# Substitutions in a minibinder designed against indole-3-glycerol-phosphate synthase

Target sequence: MIAEVKKASPSKGVIRADFIPADIAQSYAEYGAACLSVLTDQPFFQGCVDHLKQARASCQLPVLRKDFMVDAYQIYESRAMGADAVLLIAACLDDAQMKDFEQIARSLDMAVLVEVHDGGELERALKLQTPLIGVNNRNLKTFEVSLETTLTLMRDIPPQRLLVCESGIHTRDDVLRMGAAGVNAFLVGEAFMRADEPGQALAALFG

Starting binder sequence: RMSIEVYPIPIGLDENGSKKYLLPIYYVDKDGYPDYEYGVFVEDELNYYKENPQEFKKLLAKQLLITESDDVEFELHTDN

The site on indole-3-glycerol-phosphate synthase combined hydrophobic side chains (Phe44, Phe45, Phe68, Ile89, Leu140, Phe143) with charged and polar ones (Lys6, Lys12, Glu115, His117, Arg138, Lys141, Glu190, Arg194), mostly in loops. The 80-residue binder met it chiefly through its third and fourth strands and two helices. All structures and effects on binding described here were computed, and none was measured. Each variant was made from, and compared with, the best design so far.

## 1. G39V+F41Y+E45Y

The binder with G39V+F41Y+E45Y was predicted to bind far less avidly than the starting design. No reliable pose emerged, leaving only the original contacts as a guide. In the binder's fourth strand, Gly39 had grazed target Leu140 and Phe143, and Phe41 had packed against target Lys141 and Phe143. Binder Glu45, in the first helix, had formed a salt bridge with that lysine. Tyrosine cannot supply this charge, and valine may have crowded the strand, but the effects could not be separated.

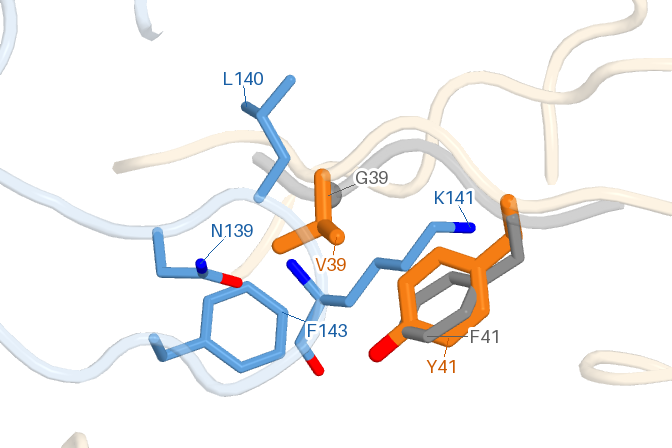
F41Y and G39V overlaid on the earlier pose near target Leu140, Lys141 and Phe143, with old side chains in gray, new ones in orange and target residues in blue. Throughout, dashed lines are the polar contacts of just the one model drawn; a bond that most other predictions lack is treated as absent in the text.

## 2. Y33E+D35P+L59I

The combination Y33E+D35P+L59I worsened predicted binding. Binder Tyr33, in the fourth strand, had rested on target Ile15, Ala191 and Arg194, whereas glutamate lay against Lys6 and Ala8. Proline at position 35 gave up the aspartate's salt bridge to target Lys6, and neighboring binder Pro34 lost its backbone hydrogen bond to that residue. Binder Ile59, in the second helix, kept the leucine's contacts with target Thr142 and Phe143, so the strand substitutions seemed the likelier cause.

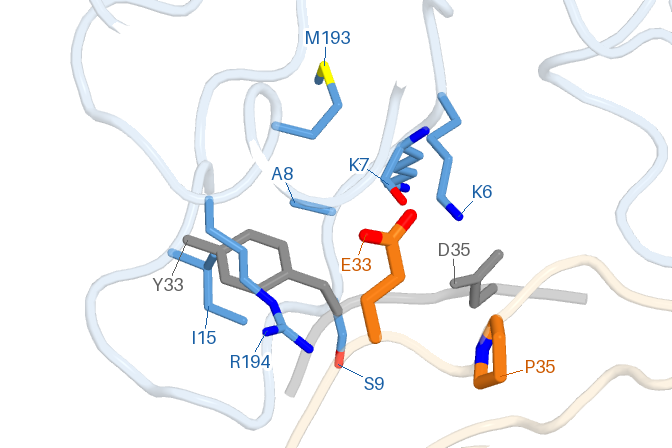
Y33E and D35P near target Lys6, Ala8, Ile15 and Arg194.

## 3. P34L+Y36D+F41E

Once P34L+Y36D+F41E was in the sequence, computed affinity was much lower. The binder could not be placed with confidence. All three positions lay in its fourth strand, where Pro34 had contacted target Lys6, Ala8 and Phe45, Tyr36 had packed against Leu39, Phe45, Lys66 and Phe68, and Phe41 had covered Lys141 and Phe143. Carboxylates are costly to bury, so replacing aromatic rings with acids probably suited these largely hydrophobic surfaces poorly.

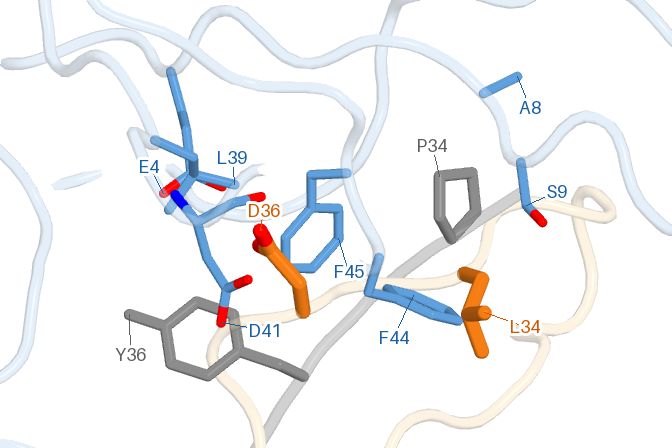
P34L and Y36D overlaid on the earlier pose near target Ala8, Leu39, Phe44 and Phe45.

## 4. M2Q+E68D+S69D

The modelled interaction of the M2Q+E68D+S69D variant gained strength over the starting design. All three substitutions fell in binder loops. Met2 had packed against target Lys12, while glutamine made no lasting contact, and positions 68 and 69 had no persistent partner before or after. The contacts therefore did not explain the gain. This variant became the best design so far.

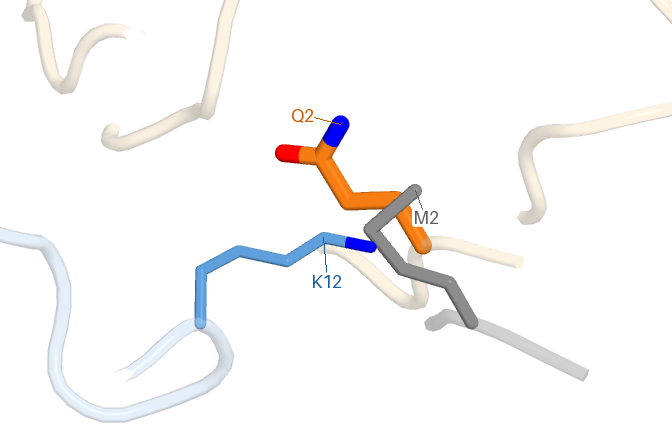
M2Q beside target Lys12.

## 5. P8K+L13K

With P8K+L13K present, the binder's hold on the target was predicted to tighten. Neither position 8, in a binder loop, nor position 13, in its second strand, steadily touched the target with either side chain. Elsewhere, binder Tyr7 gained packing against target Phe44 and binder Glu73 formed a salt bridge with target Lys12, while binder Leu59 left target Thr142. The lysines may have acted indirectly, by adjusting the fold or its placement. Both were carried forward.

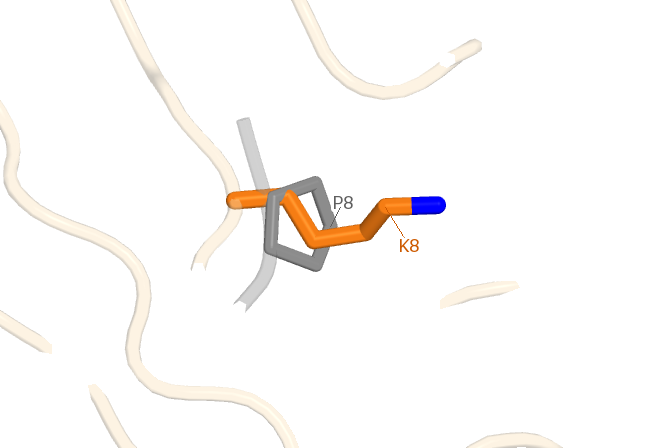
P8K, with no target residue near enough to be drawn.

## 6. Y36M+Y38E+Q63D

With Y36M+Y38E+Q63D applied, predicted binding was greatly reduced. Binder Tyr38, in the fourth strand, had packed against target Phe68, Ile89, His117 and Leu140 and hydrogen-bonded to Glu115 and His117. Glutamate kept the His117 bond but lost Ile89 and brought a negative charge close to Glu115. In the second helix, binder Asp63 retained the glutamine's contacts while placing another negative charge near target Glu144. Binder Met36 still packed against target Phe45 and Phe68, but lost Leu39 and the hydrogen bond to Lys66. Charge repulsion was a plausible contributor, although no substitution was tested alone.

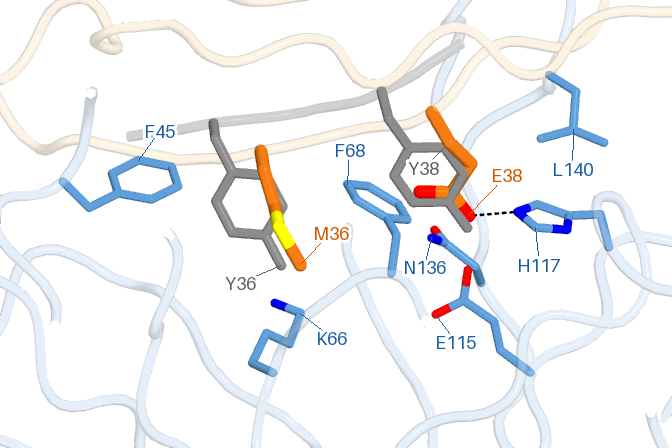
Y38E and Y36M among target Phe45, Lys66, Phe68, Glu115, His117 and Leu140.

## 7. S3G+L22V+F41N

The binder carrying S3G+L22V+F41N was expected to bind much less avidly than the best design so far. It had no dependable pose. Binder Ser3, in the first strand, had only brushed target Lys12, but Leu22, in the third, had packed against target Phe68 and Cys92. Valine has a shorter reach, and asparagine at position 41 offers little hydrophobic surface to target Lys141 and Phe143. Every variant that replaced binder Phe41 fared very poorly, which suggested a preference for phenylalanine, though other substitutions were always present.

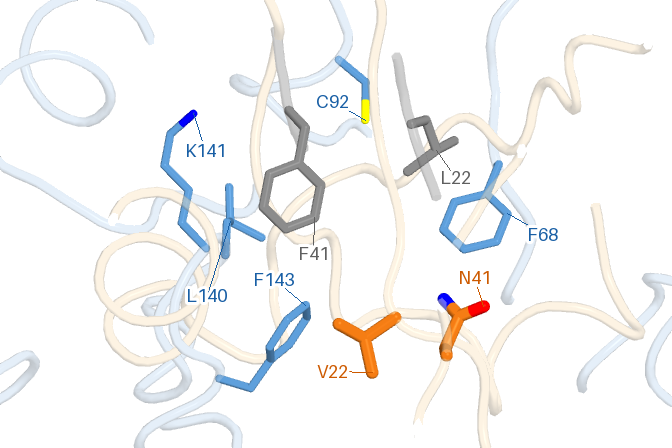
F41N and L22V overlaid on the earlier pose near target Phe68, Cys92, Lys141 and Phe143.

## 8. I66G

The single substitution I66G improved predicted binding. This binder loop position, just past the second helix, made no stable target contact as isoleucine or glycine. The only contact change was the loss of a backbone hydrogen bond between binder Gln63 and target Arg138, which did not account for an improvement. Glycine may have eased the loop's geometry, since it allows backbone angles that isoleucine does not. The substitution was retained.

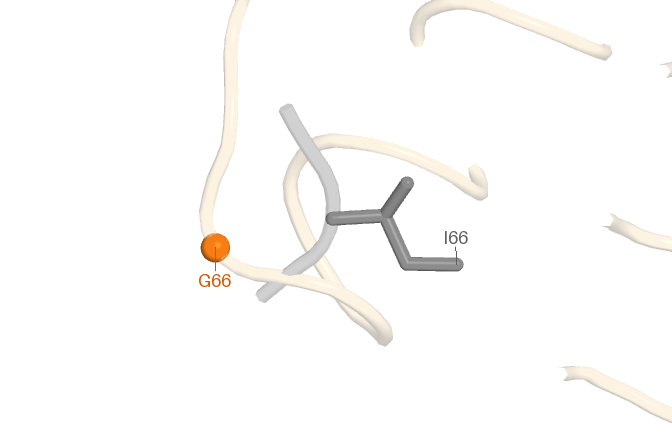
I66G, with the old binder overlaid on the new pose and no target residue near enough to be drawn.

## 9. E5K+P24N+D35A

Once E5K+P24N+D35A was introduced, predicted affinity was lower. Alanine at binder position 35 lost the salt bridge to target Lys6, and relief from the like charge of target Glu190 apparently did not compensate. In the third strand, binder Pro24 had packed against target Phe68, which the more polar asparagine scarcely reached. In the first strand, binder Lys5 lacked the glutamate's marginal contact with target Phe44. Binder Leu22 and Tyr36 also lost target Cys92 and Leu39, respectively, so weaker packing may have contributed.

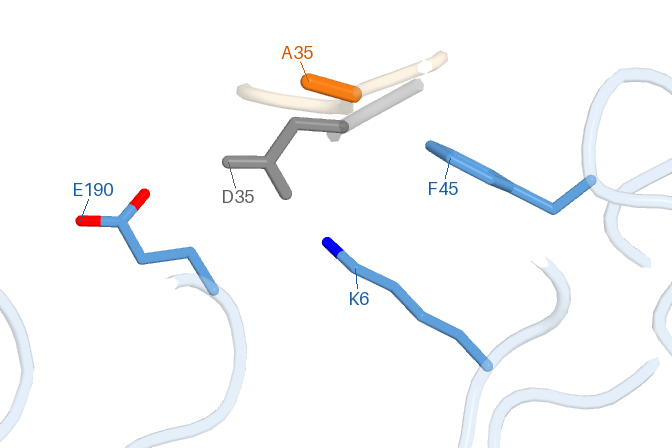
D35A near target Lys6, Phe45 and Glu190.

## 10. E37D+V42T

The computed interaction of the E37D+V42T variant kept about the strength of the best design so far. Both positions lay in the binder's fourth strand. Aspartate at 37 preserved the packing and salt bridge with target Arg138, suggesting that a shorter acid was sufficient. Threonine at 42, similar in shape to valine, likewise only skimmed target Lys141. Neither substitution was carried forward.

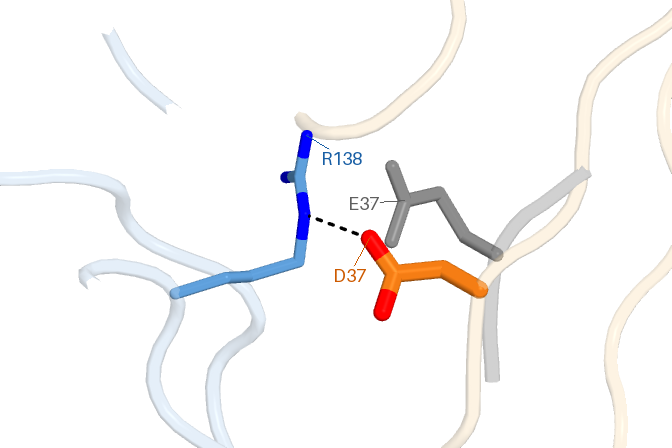
E37D beside target Arg138.

## 11. I25V+D35L+L60A

When I25V+D35L+L60A was present, the binder's modelled hold on the target loosened. Binder Leu35 packed against target Glu190 but could not pair with Lys6, a loss shared with the proline and alanine variants. Binder Val25, in the third strand, still reached target Phe143, whereas Ala60, in the second helix, hardly did. Binder Phe41 also lost that ring, although binder Phe56 and Leu64 gained contact with it. The missing salt bridge, the rearranged packing or both could have been responsible.

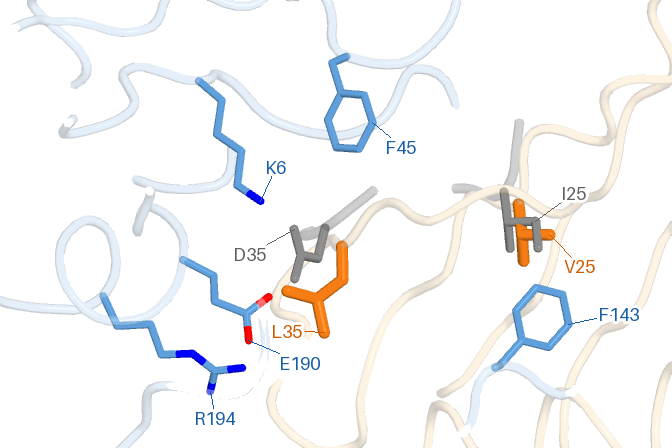
D35L and I25V with target Lys6, Phe143, Glu190 and Arg194.

## 12. D29H+Y38R

With D29H+Y38R applied, binding was predicted to be reduced. Binder Arg38 formed a salt bridge with target Glu115 and kept Phe68 and Ile89, but lost the tyrosine's contacts with His117 and Leu140. In the third strand, binder His29 hydrogen-bonded to target Glu190, removing the aspartate's like-charge approach but also its salt bridge to Arg194. Neither charged replacement for binder Tyr38 reproduced its contacts, which suggested that this pocket suited a neutral ring bearing a hydroxyl.

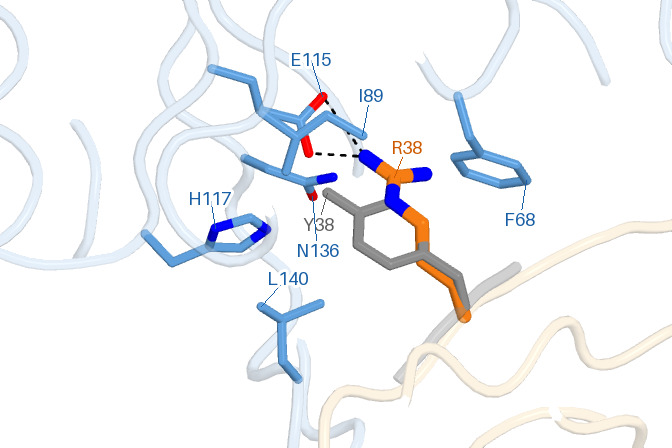
Y38R among target Phe68, Ile89, Glu115, His117 and Leu140.

## 13. I25M+Y33D+V40F

The binder with I25M+Y33D+V40F was predicted to bind far less avidly than the best design so far. Binder Asp33 gained a salt bridge to target Arg194 but, like glutamate earlier, lost the tyrosine's packing against Ile15. Binder Met25 still touched target Phe143, and Phe40, in the fourth strand, kept the valine's packing against target Leu140 and its backbone hydrogen bonds with Leu140 and Lys141. Elsewhere, binder Lys20 lost its hydrogen bond to the backbone of target Ala91, and binder Tyr26 left target Phe44. The bulkier Phe40 may have shifted the fit, but the contacts only partly explained so large a decline.

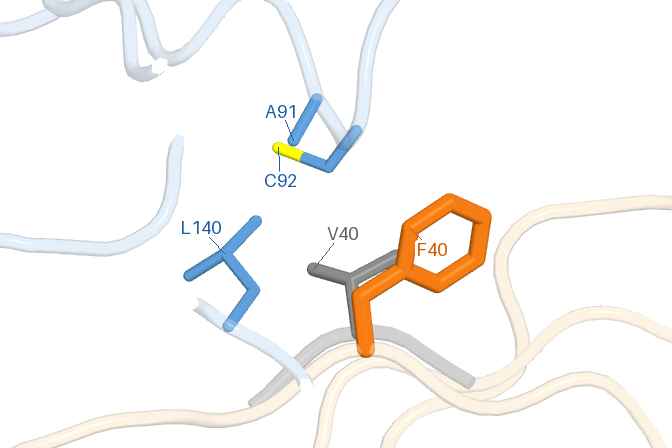
V40F near target Ala91, Cys92 and Leu140.

## 14. Y26M+G32N+Y36M

The combination Y26M+G32N+Y36M left predicted binding about the same. Binder Met26, in the third strand, kept target Phe44 and Phe45 and added Pro10. Binder Met36 kept target Phe45 and Phe68 while losing Leu39, and Asn32, like the glycine before it, stayed at the margin near target Ile15. A flexible hydrophobic side chain thus appeared adequate at 26 and 36, pointing to Y38E or Q63D as the likelier source of the decline in variant 6. The best design so far was kept.

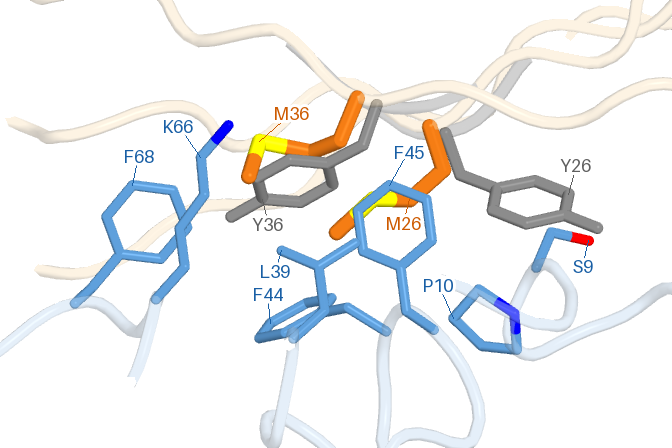
Y36M and Y26M near target Pro10, Leu39, Phe44, Phe45 and Phe68.

## 15. V28M

Once V28M was in the sequence, computed affinity was essentially unchanged. At this position in the binder's third strand, methionine preserved the valine's packing against target Lys12 and also reached Ser9. Added contact with these polar loop residues apparently offered little, and the substitution was not retained.

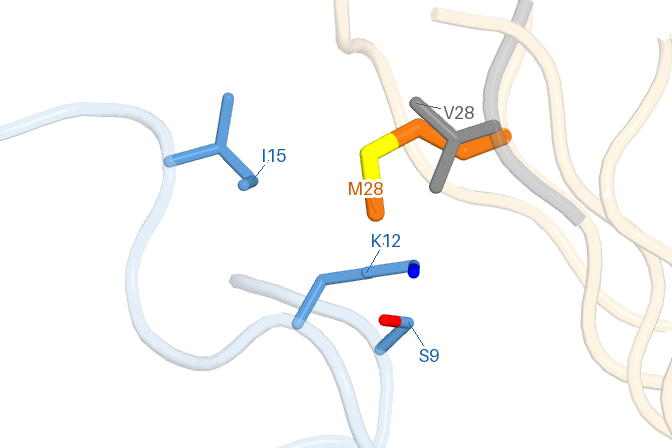
V28M near target Ser9, Lys12 and Ile15.

## Final design and preferences of the target

The best design overall was variant 8, carrying M2Q+P8K+L13K+I66G+E68D+S69D. Its interface was modelled with confidence, and its predicted binding was far better than that of the starting design.

Final binder sequence: RQSIEVYKIPIGKDENGSKKYLLPIYYVDKDGYPDYEYGVFVEDELNYYKENPQEFKKLLAKQLLGTDDDDVEFELHTDN

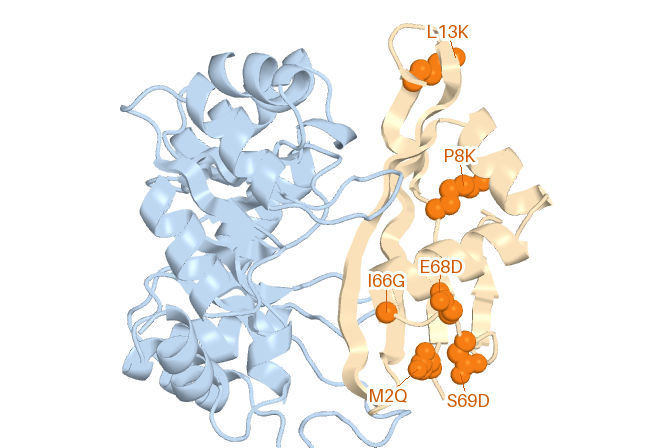
The final complex, with the target in pale blue, the binder in pale orange and side chains that differ from the start as orange spheres.

The predictions favored preserving the binder's fourth strand: Tyr38 between target Phe68, Ile89, Glu115, His117 and Leu140, Val40 with its backbone paired to target Leu140, and Phe41 against target Lys141 and Phe143. They also favored hydrophobic packing from binder Leu22 and Pro24 on target Phe68, Tyr33 and Pro34 on target Ile15, and Ile25, Leu59 and Leu60 on target Phe143. Tyrosine or methionine served at binder positions 26 and 36, against target Phe45. Acids at binder positions 29, 35, 37 and 45 complemented target Arg194, Lys6, Arg138 and Lys141, respectively, with either acid accepted at 37.

The predicted gains all came from substitutions outside this core, mostly in binder loops. Because most substitutions were tested together, the evidence against any one was indirect. Overall, the predictions favored avoiding charged replacements for interface aromatics, smaller side chains at hydrophobic contacts, loss of the salt bridge to target Lys6, and new acids beside target Glu115 or Glu144.